# A nanobody against a Vibrionaceae nucleotidyl transferase domain protein

The nanobody covered a patch of strands with both hydrophobic and acidic side chains, along with neighbouring loops, on a polymerase nucleotidyl transferase domain-containing protein from Vibrionaceae. CDR3 lay across the strands, while CDR2 and part of the framework met a long, proline-rich loop.

Target sequence: MPAIIDKLGLEHLPLQRQLIASCLKAFEKHEDVVAAVLVGSLAGGKGDRISDADILLLTRNAFHKKASHAYQEFESDKAIAYTLTSPINDTASFRKYLLEDLTSIEIHCVDLEEKVEIAKPFQVLFDKGEVIAARLTDKPAPKHKDFPVYDHGDEGLIWELFECIKWLSRGNNDLAKGYIKRLAAKLSSSTQEKASTNPA

Starting nanobody: ELQLVESGGGLVQAGGSLTVSCAASGFTFSNNPMGWSRQAPGKERELVAYINTSGNTGYEDTVKGRFTISRDNAKNTLYLQMNSLKPEDTAMYYCARFLFRNFPVAYWGQGTQVTVSG

Computed backbone of the complex, before any changes:
Amino acid sequence: MPAIIDKLGLEHLPLQRQLIASCLKAFEKHEDVVAAVLVGSLAGGKGDRISDADILLLTRNAFHKKASHAYQEFESDKAIAYTLTSPINDTASFRKYLLEDLTSIEIHCVDLEEKVEIAKPFQVLFDKGEVIAARLTDKPAPKHKDFPVYDHGDEGLIWELFECIKWLSRGNNDLAKGYIKRLAAKLSSSTQEKASTNPA
Amino acid sequence: ELQLVESGGGLVQAGGSLTVSCAASGFTFSNNPMGWSRQAPGKERELVAYINTSGNTGYEDTVKGRFTISRDNAKNTLYLQMNSLKPEDTAMYYCARFLFRNFPVAYWGQGTQVTVSG
Repeated sequence: MPAIIDKLGLEHLPLQRQLIASCLKAFEKHEDVVAAVLVGSLAGGKGDRISDADILLLTRNAFHKKASHAYQEFESDKAIAYTLTSPINDTASFRKYLLEDLTSIEIHCVDLEEKVEIAKPFQVLFDKGEVIAARLTDKPAPKHKDFPVYDHGDEGLIWELFECIKWLSRGNNDLAKGYIKRLAAKLSSSTQEKASTNPA
Repeated sequence: ELQLVESGGGLVQAGGSLTVSCAASGFTFSNNPMGWSRQAPGKERELVAYINTSGNTGYEDTVKGRFTISRDNAKNTLYLQMNSLKPEDTAMYYCARFLFRNFPVAYWGQGTQVTVSG
């Protein structure tokens, strides 16, 4: 058990603590995994039983393109209901997991050449190369409601619906209803996509 | 080296129009969702327009119907056409590059000032 896990303030969330520890076990051993940061609501101490664990891994030497072994090690002892795997781009990859116990984790491998900034809240899990400090920003992250729905097609739909379930469980009914309306409208237009939509 | 360079800001009368642009370099532009954020004095930064790699767009409620985001992947350029401008649209406008939807990391340019008088 990495000592940092006991410093995260997540004693009330043992399942999320186990997911974070498991991510560190699978990824920290790799030389090209230089730093790891917990971001999002868990990093700010505001998480609950269904909060997603959001992990940013800063990597080098195109580790994000060859990370499948590390992801598979993370996956190997878990009851995973659904996985979303990103397309691998020049500097980053991710996998999102929904477990059968309704916990979830999102793991991003982002190459050090990528100039991403890290907004509060965050907690540094490890930093082998002192690479985190220069990336910190006081700028807030964008809000989820501003992103287009159905961005990942049918493969992402479970995750969009799970976000609505989380909003409903927390009493954020208008967010969930608004999102569902937008999603329904997009799905109606997507059945016509063969005739009109230009791919990027 | 990744760069986002905004231009086209300025002073405009209420009801007028303005286009700002963002020249992108140092990454595969067509593979990344992009957006425009703005920050008015004393306010938090907010995402006002978003465009994904397939051209699907999203807008903050107060700009819907007035602002149009677009991208030219051949020129690595992002645009924001702003019509029917109001004094409350006065802000520094920042180009944003996202790696992934809803993950709280992005890269922002240095911004271009838009000032709406009247």

Structures and outcomes alike were computed rather than measured, so every effect on binding is at best a plausible estimate. Numbering runs sequentially along each chain, without an antibody scheme. Each mutant was made from the best design so far, the incumbent.

1. F103L shortened a CDR3 residue that rested against the target's Val39, Asp54, Leu56, Glu106 and His108. Relative to the starting design, it was predicted to be neutral for binding and was not kept. Leucine retained only His108, but new hydrogen bonds from CDR1 and CDR2 may have compensated.

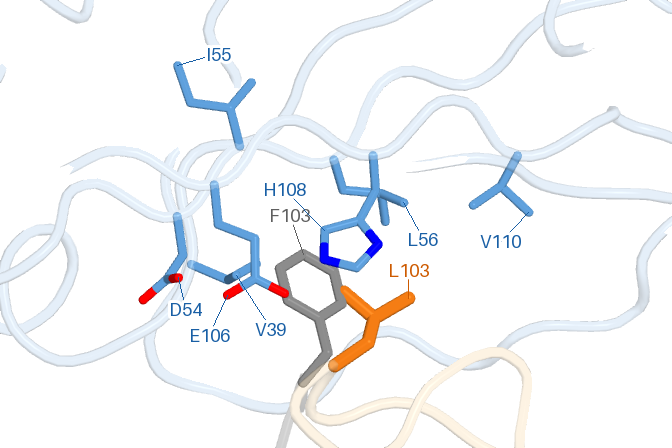
F103L, with the old side chain gray, the new one orange, and target residues including Val39, Leu56 and His108 blue. In every panel, a dashed line is a polar contact in that particular model; only those that persist from model to model count as bonds in the text.

2. S54E put an acid at a CDR2 position with no steady target contact. Modelled binding was unaffected, and serine stayed. The glutamate found no partner either, which probably explains the indifference.

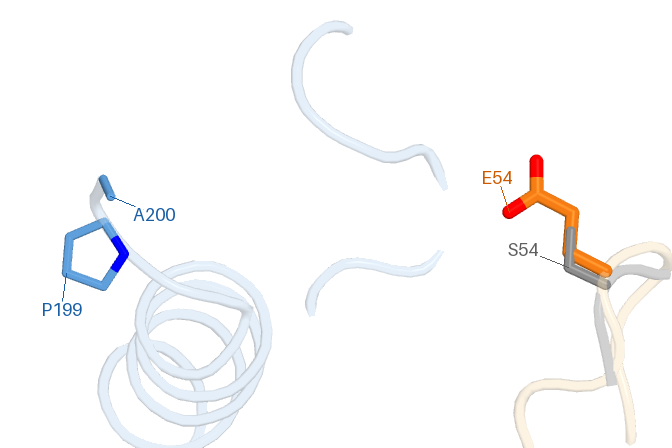
S54E, with the target's Pro199 and Ala200.

3. N102K replaced a CDR3 asparagine that hydrogen-bonded to the target's His144 and leaned on Phe147. With lysine swapped in, the nanobody was expected to bind just like the incumbent, which remained. Lysine only grazed target Phe147 and Tyr179, suggesting that the asparagine's contacts were dispensable.

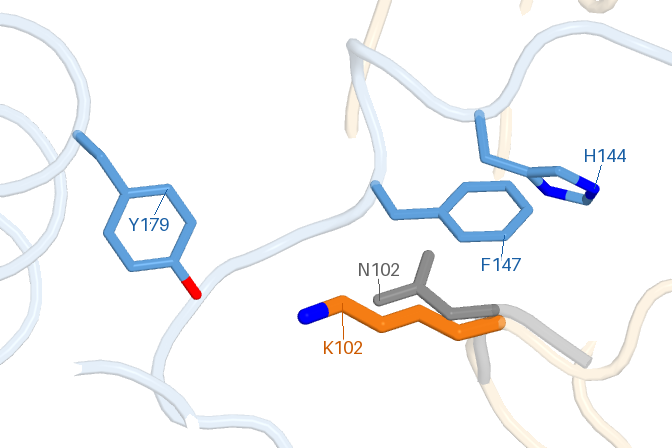
N102K, with the target's His144, Phe147 and Tyr179.

4. N31E altered a CDR1 residue with no lasting hold on the target. It made the predicted interaction neither stronger nor weaker and was dropped. The glutamate came near the target's Asp90, but the like charges apparently cost little.

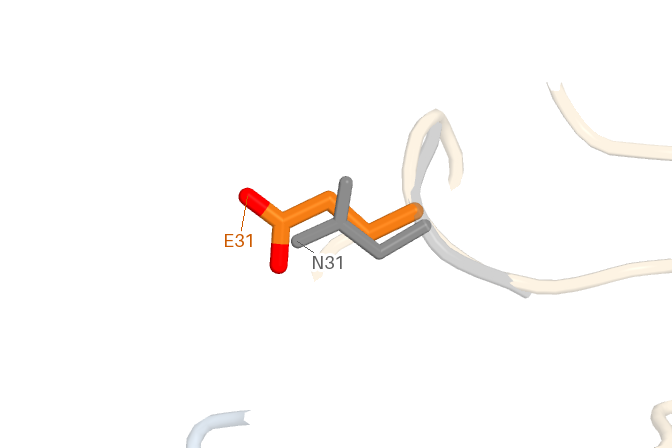
N31E, with no target residue near enough to draw.

5. G55Y/Y107R changed a CDR2 glycine without steady contacts and a CDR3 tyrosine that brushed the target's Lys115. The pair was computed to be neutral for binding, and the incumbent stood. Tyr55 found no partner, while Arg107 settled against Lys115 and binder Leu2 lost that contact, perhaps an even trade.

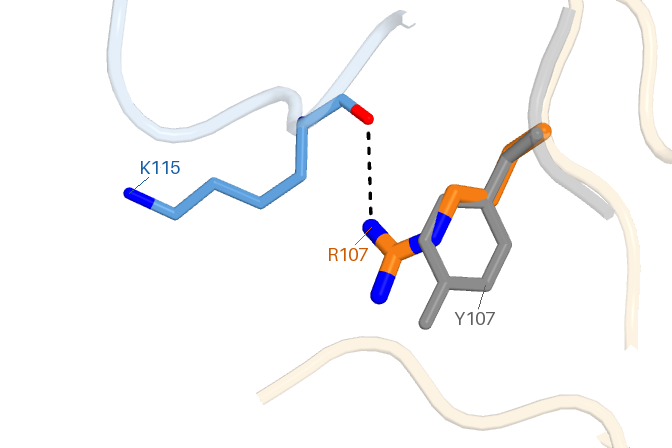
Y107R, with the target's Lys115.

6. N52S/P104S replaced a CDR2 asparagine hydrogen-bonded to the target's Asp151 and a CDR3 proline lying on its Val39. Predicted binding was greatly enhanced, and this mutant became the incumbent. Both serines kept those partners, and Ser104 added a backbone-to-backbone hydrogen bond with target Ala119. The pose shifted, bringing binder Phe100 onto target Val39 and Asp54, and binder Arg45 into a salt bridge with target Glu117. Removing proline frees a backbone NH and relaxes the loop, a plausible cause, although neither change was tested alone.

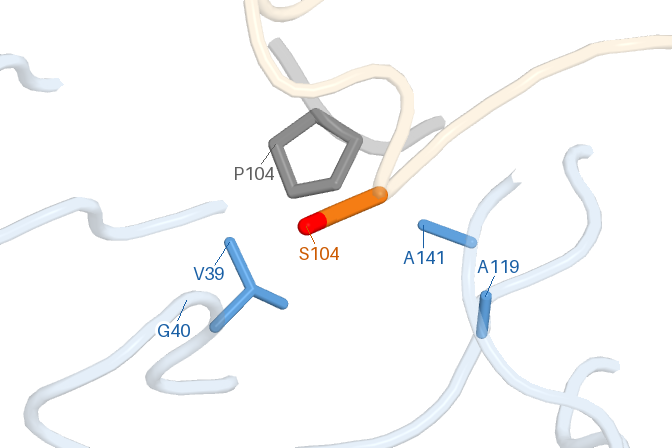
P104S, with the target's Val39, Gly40, Ala119 and Ala141.

7. Y50N/R101K changed a CDR2 tyrosine lying against the target's Phe147 and Pro148, and a CDR3 arginine then only skimming its Phe147, Asp151 and Tyr179. The nanobody ended up a weaker binder in the prediction, and both were discarded. In a shifted pose, Asn50 kept only Pro148 and Lys101 scarcely reached Phe147. Losing the aromatic ring, the guanidinium group or both could have been responsible.

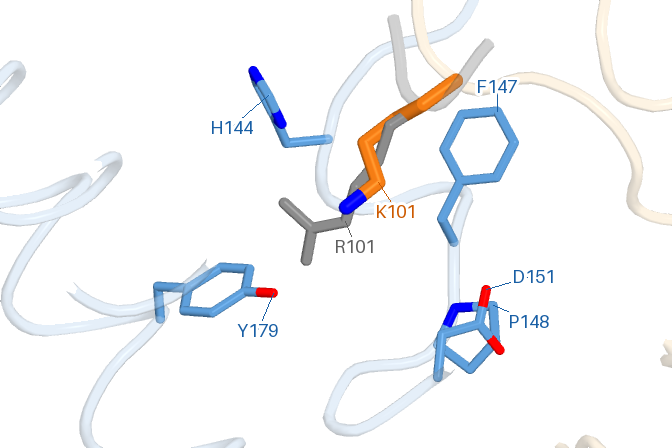
R101K, with target residues including Phe147, Asp151 and Tyr179.

8. F29L trimmed a CDR1 residue that made no consistent target contact. It made the modelled interaction stronger and was carried forward. Leucine did not engage the target either, but binder Leu2, Ser54 and Arg97 gained contacts with target Thr91, the Tyr150 backbone and Glu114, respectively. The effect was presumably indirect, through the seating of the loops.

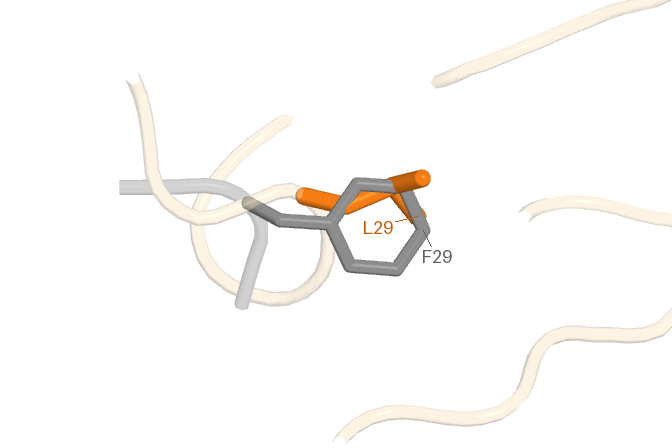
F29L, with no target residue within drawing range.

9. S54G/S104T changed two serines, the first hydrogen-bonded to the target's Tyr150 backbone, the second touching its Val39 and bonded to Ala119. The pair was predicted to be neutral for binding and was set aside. Gly54 lost its hydrogen bond, while Thr104 left Val39 but preserved the backbone bond, possibly the more important contact.

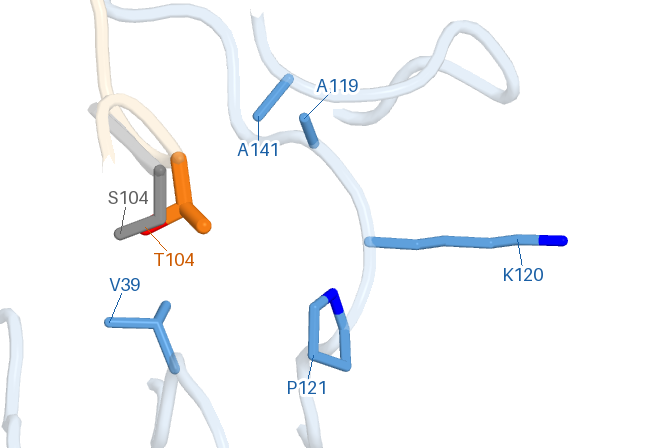
S104T, with target residues including Val39 and Ala119.

10. Y59T removed a CDR2 ring that lightly touched the target's His144 and Asp146. Computed binding was enhanced, and the change was kept. Threonine made no steady contact, and binder Lys64 lost a salt bridge to Asp146, so the contacts did not explain the gain.

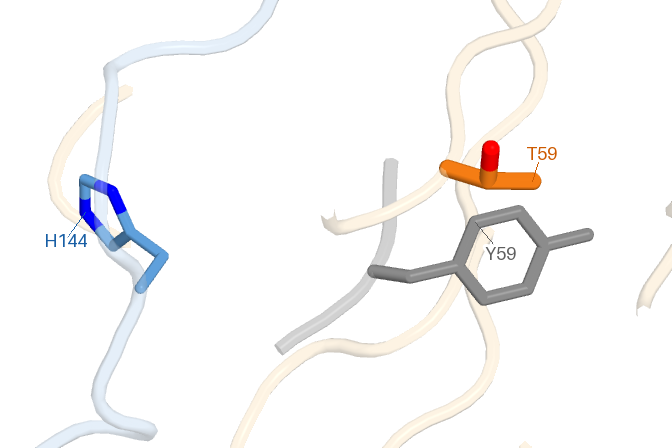
Y59T, with the target's His144.

11. S54H enlarged the CDR2 serine, by then only grazing the target loop from Tyr150 to Gly153. With histidine, the nanobody was expected to bind much like the incumbent, which stayed. The ring lay against target His152 and Gly153, but contacts elsewhere were lost. As with glutamate and glycine, side-chain identity seemed to matter little here.

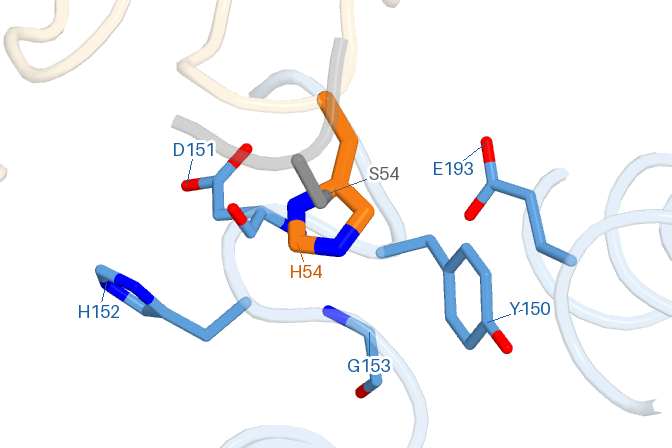
S54H, with target residues including His152 and Gly153.

12. R97F replaced the CDR3 arginine that formed a salt bridge with the target's Glu114. It made the predicted interaction far weaker and was rejected. Phenylalanine found no steady partner, the pose moved, and binder Leu2 also left Glu114. New contacts further along CDR3 apparently could not replace the charge pair.

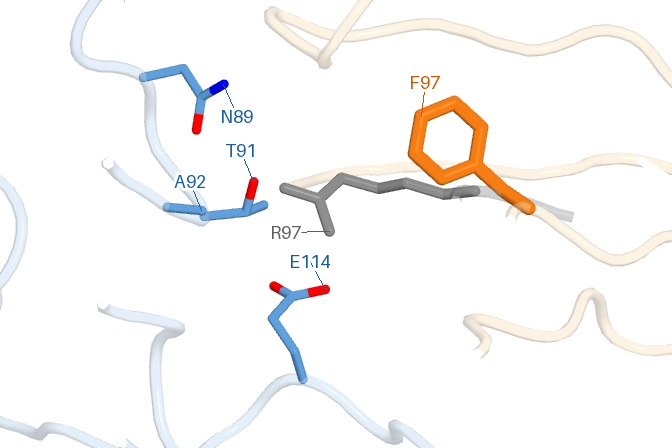
R97F, with the target's Asn89, Thr91, Ala92 and Glu114.

13. S30G removed a CDR1 side chain with no stable target contact. It was modelled as beneficial for binding and joined the incumbent. Glycine had no partner itself, but nearby binder Thr28 gained a hydrogen bond to target Asp90, while polar contacts with target Asn89 and Lys143 disappeared. Extra backbone freedom may have let CDR1 settle better.

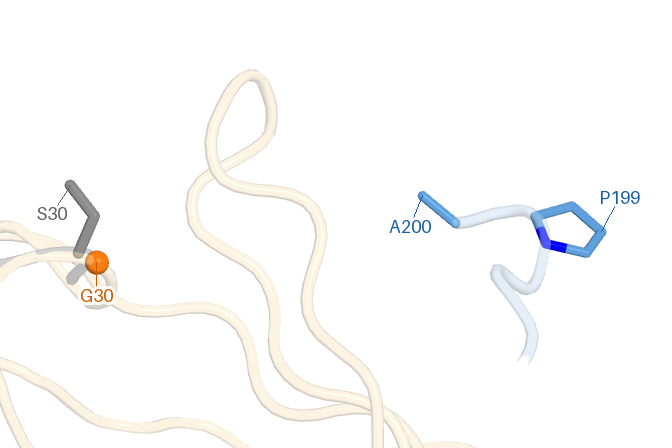
S30G, with the target's Pro199 and Ala200.

14. S104K put a long, charged side chain on the CDR3 residue whose backbone paired with the target's Ala119. Predicted binding was sharply diminished, and serine was retained. The complex could not be modelled with confidence, so no new contacts could be assigned. Since threonine had been tolerated, lysine may simply have been too large.

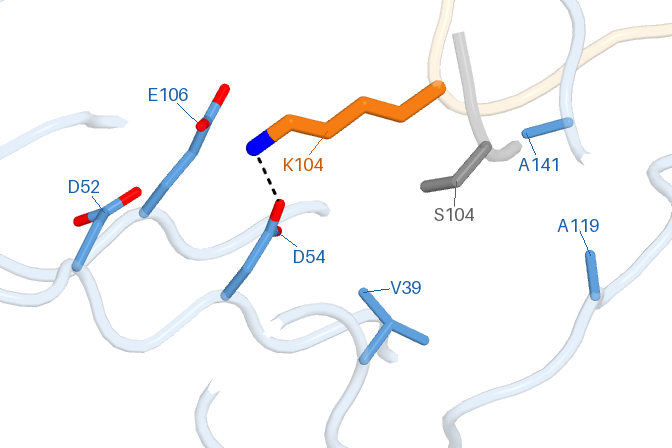
S104K, with target residues including Val39, Asp54 and Ala119.

15. F100T removed the CDR3 ring that now covered the target's Val39, Asp54, Leu56, Glu106 and His108. The nanobody ended up a weaker predicted binder, so phenylalanine stayed. Threonine made only glancing contact with His108 and was probably too small and polar to cover these strands.

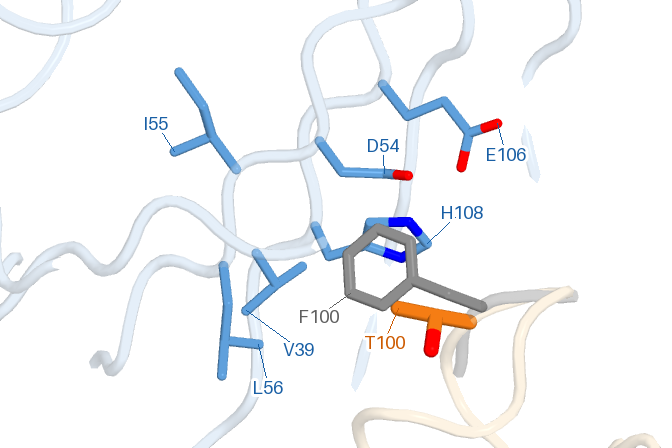
F100T, with target residues including Val39, Leu56 and His108.

16. R101E reversed the charge of a CDR3 arginine that now formed a salt bridge with the target's Asp151 and hydrogen bonds to its Tyr179 and Pro148 backbone. It made the computed interaction much weaker and was not adopted. In a shifted pose, glutamate hydrogen-bonded to target His152 but sat near Asp151, presumably turning attraction into repulsion.

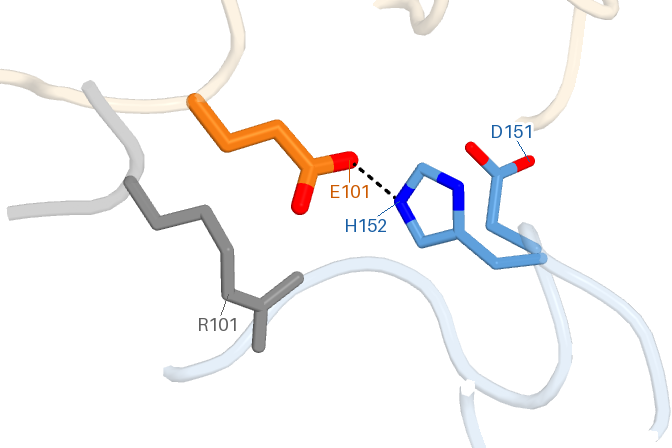
R101E, with the old binder laid onto the new pose beside the target's Asp151 and His152.

17. R97T put a small polar residue in place of the arginine paired with the target's Glu114. It was predicted to be strongly detrimental to binding, and the incumbent held. Threonine had no steady contact, though the backbone of binder Leu2 picked up Glu114. With both an aromatic and a small polar replacement faring badly, the lost salt bridge was the likeliest cause.

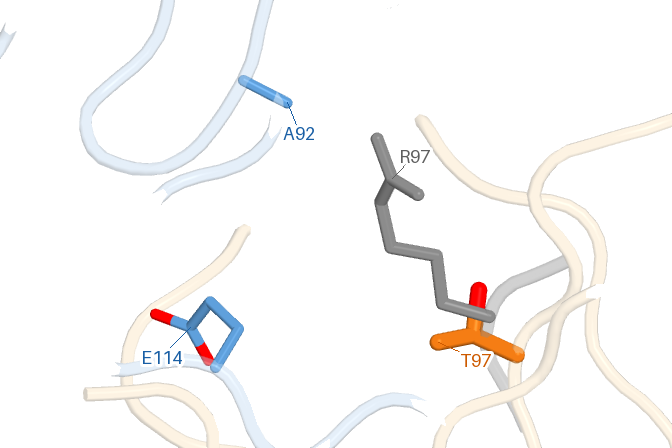
R97T, with the target's Ala92 and Glu114.

The best design was mutant 13, carrying F29L/S30G/N52S/Y59T/P104S. It was predicted to bind far better than the start, with a confidently modelled interface.

Final nanobody: ELQLVESGGGLVQAGGSLTVSCAASGFTLGNNPMGWSRQAPGKERELVAYISTSGNTGTEDTVKGRFTISRDNAKNTLYLQMNSLKPEDTAMYYCARFLFRNFSVAYWGQGTQVTVSG

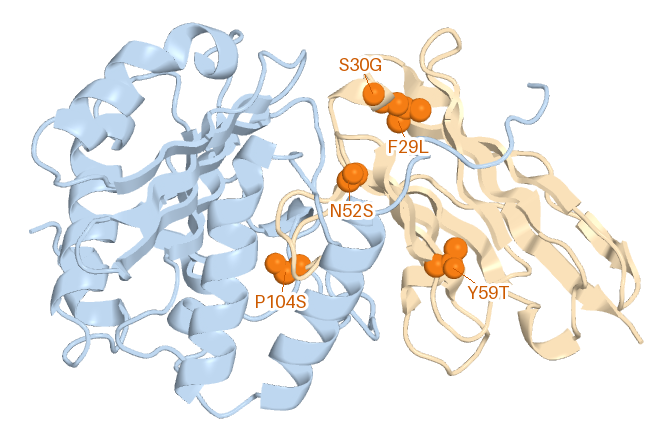
The whole final complex, with the target pale blue, the binder pale orange and the side chains that differ from the start as orange spheres.

The predictions favored a CDR3 that combined a hydrophobic centre with arginines facing the target's acids. Binder Phe100 supplied a large ring over target Val39, Leu56 and His108, supported by binder Leu99 and Val105, while binder Arg97 and Arg101 paired with target Glu114 and Asp151. The backbone at binder positions 104 and 106 hydrogen-bonded to target Ala119 and Glu117, and a small residue such as serine or threonine suited 104. Along the target's long loop, binder Tyr50 and Ser52 met Pro148 and Asp151, though neither was tested alone, and framework residues added salt bridges and backbone bonds.

Away from direct contact, the predictions preferred the smaller Leu29, Gly30 and Thr59 in the binder, and were indifferent to the changes tried at 31 and 54. They argued against removing the charge at 97, reversing it at 101, replacing the ring at 100 with a small polar group, or placing a long, charged side chain at 104.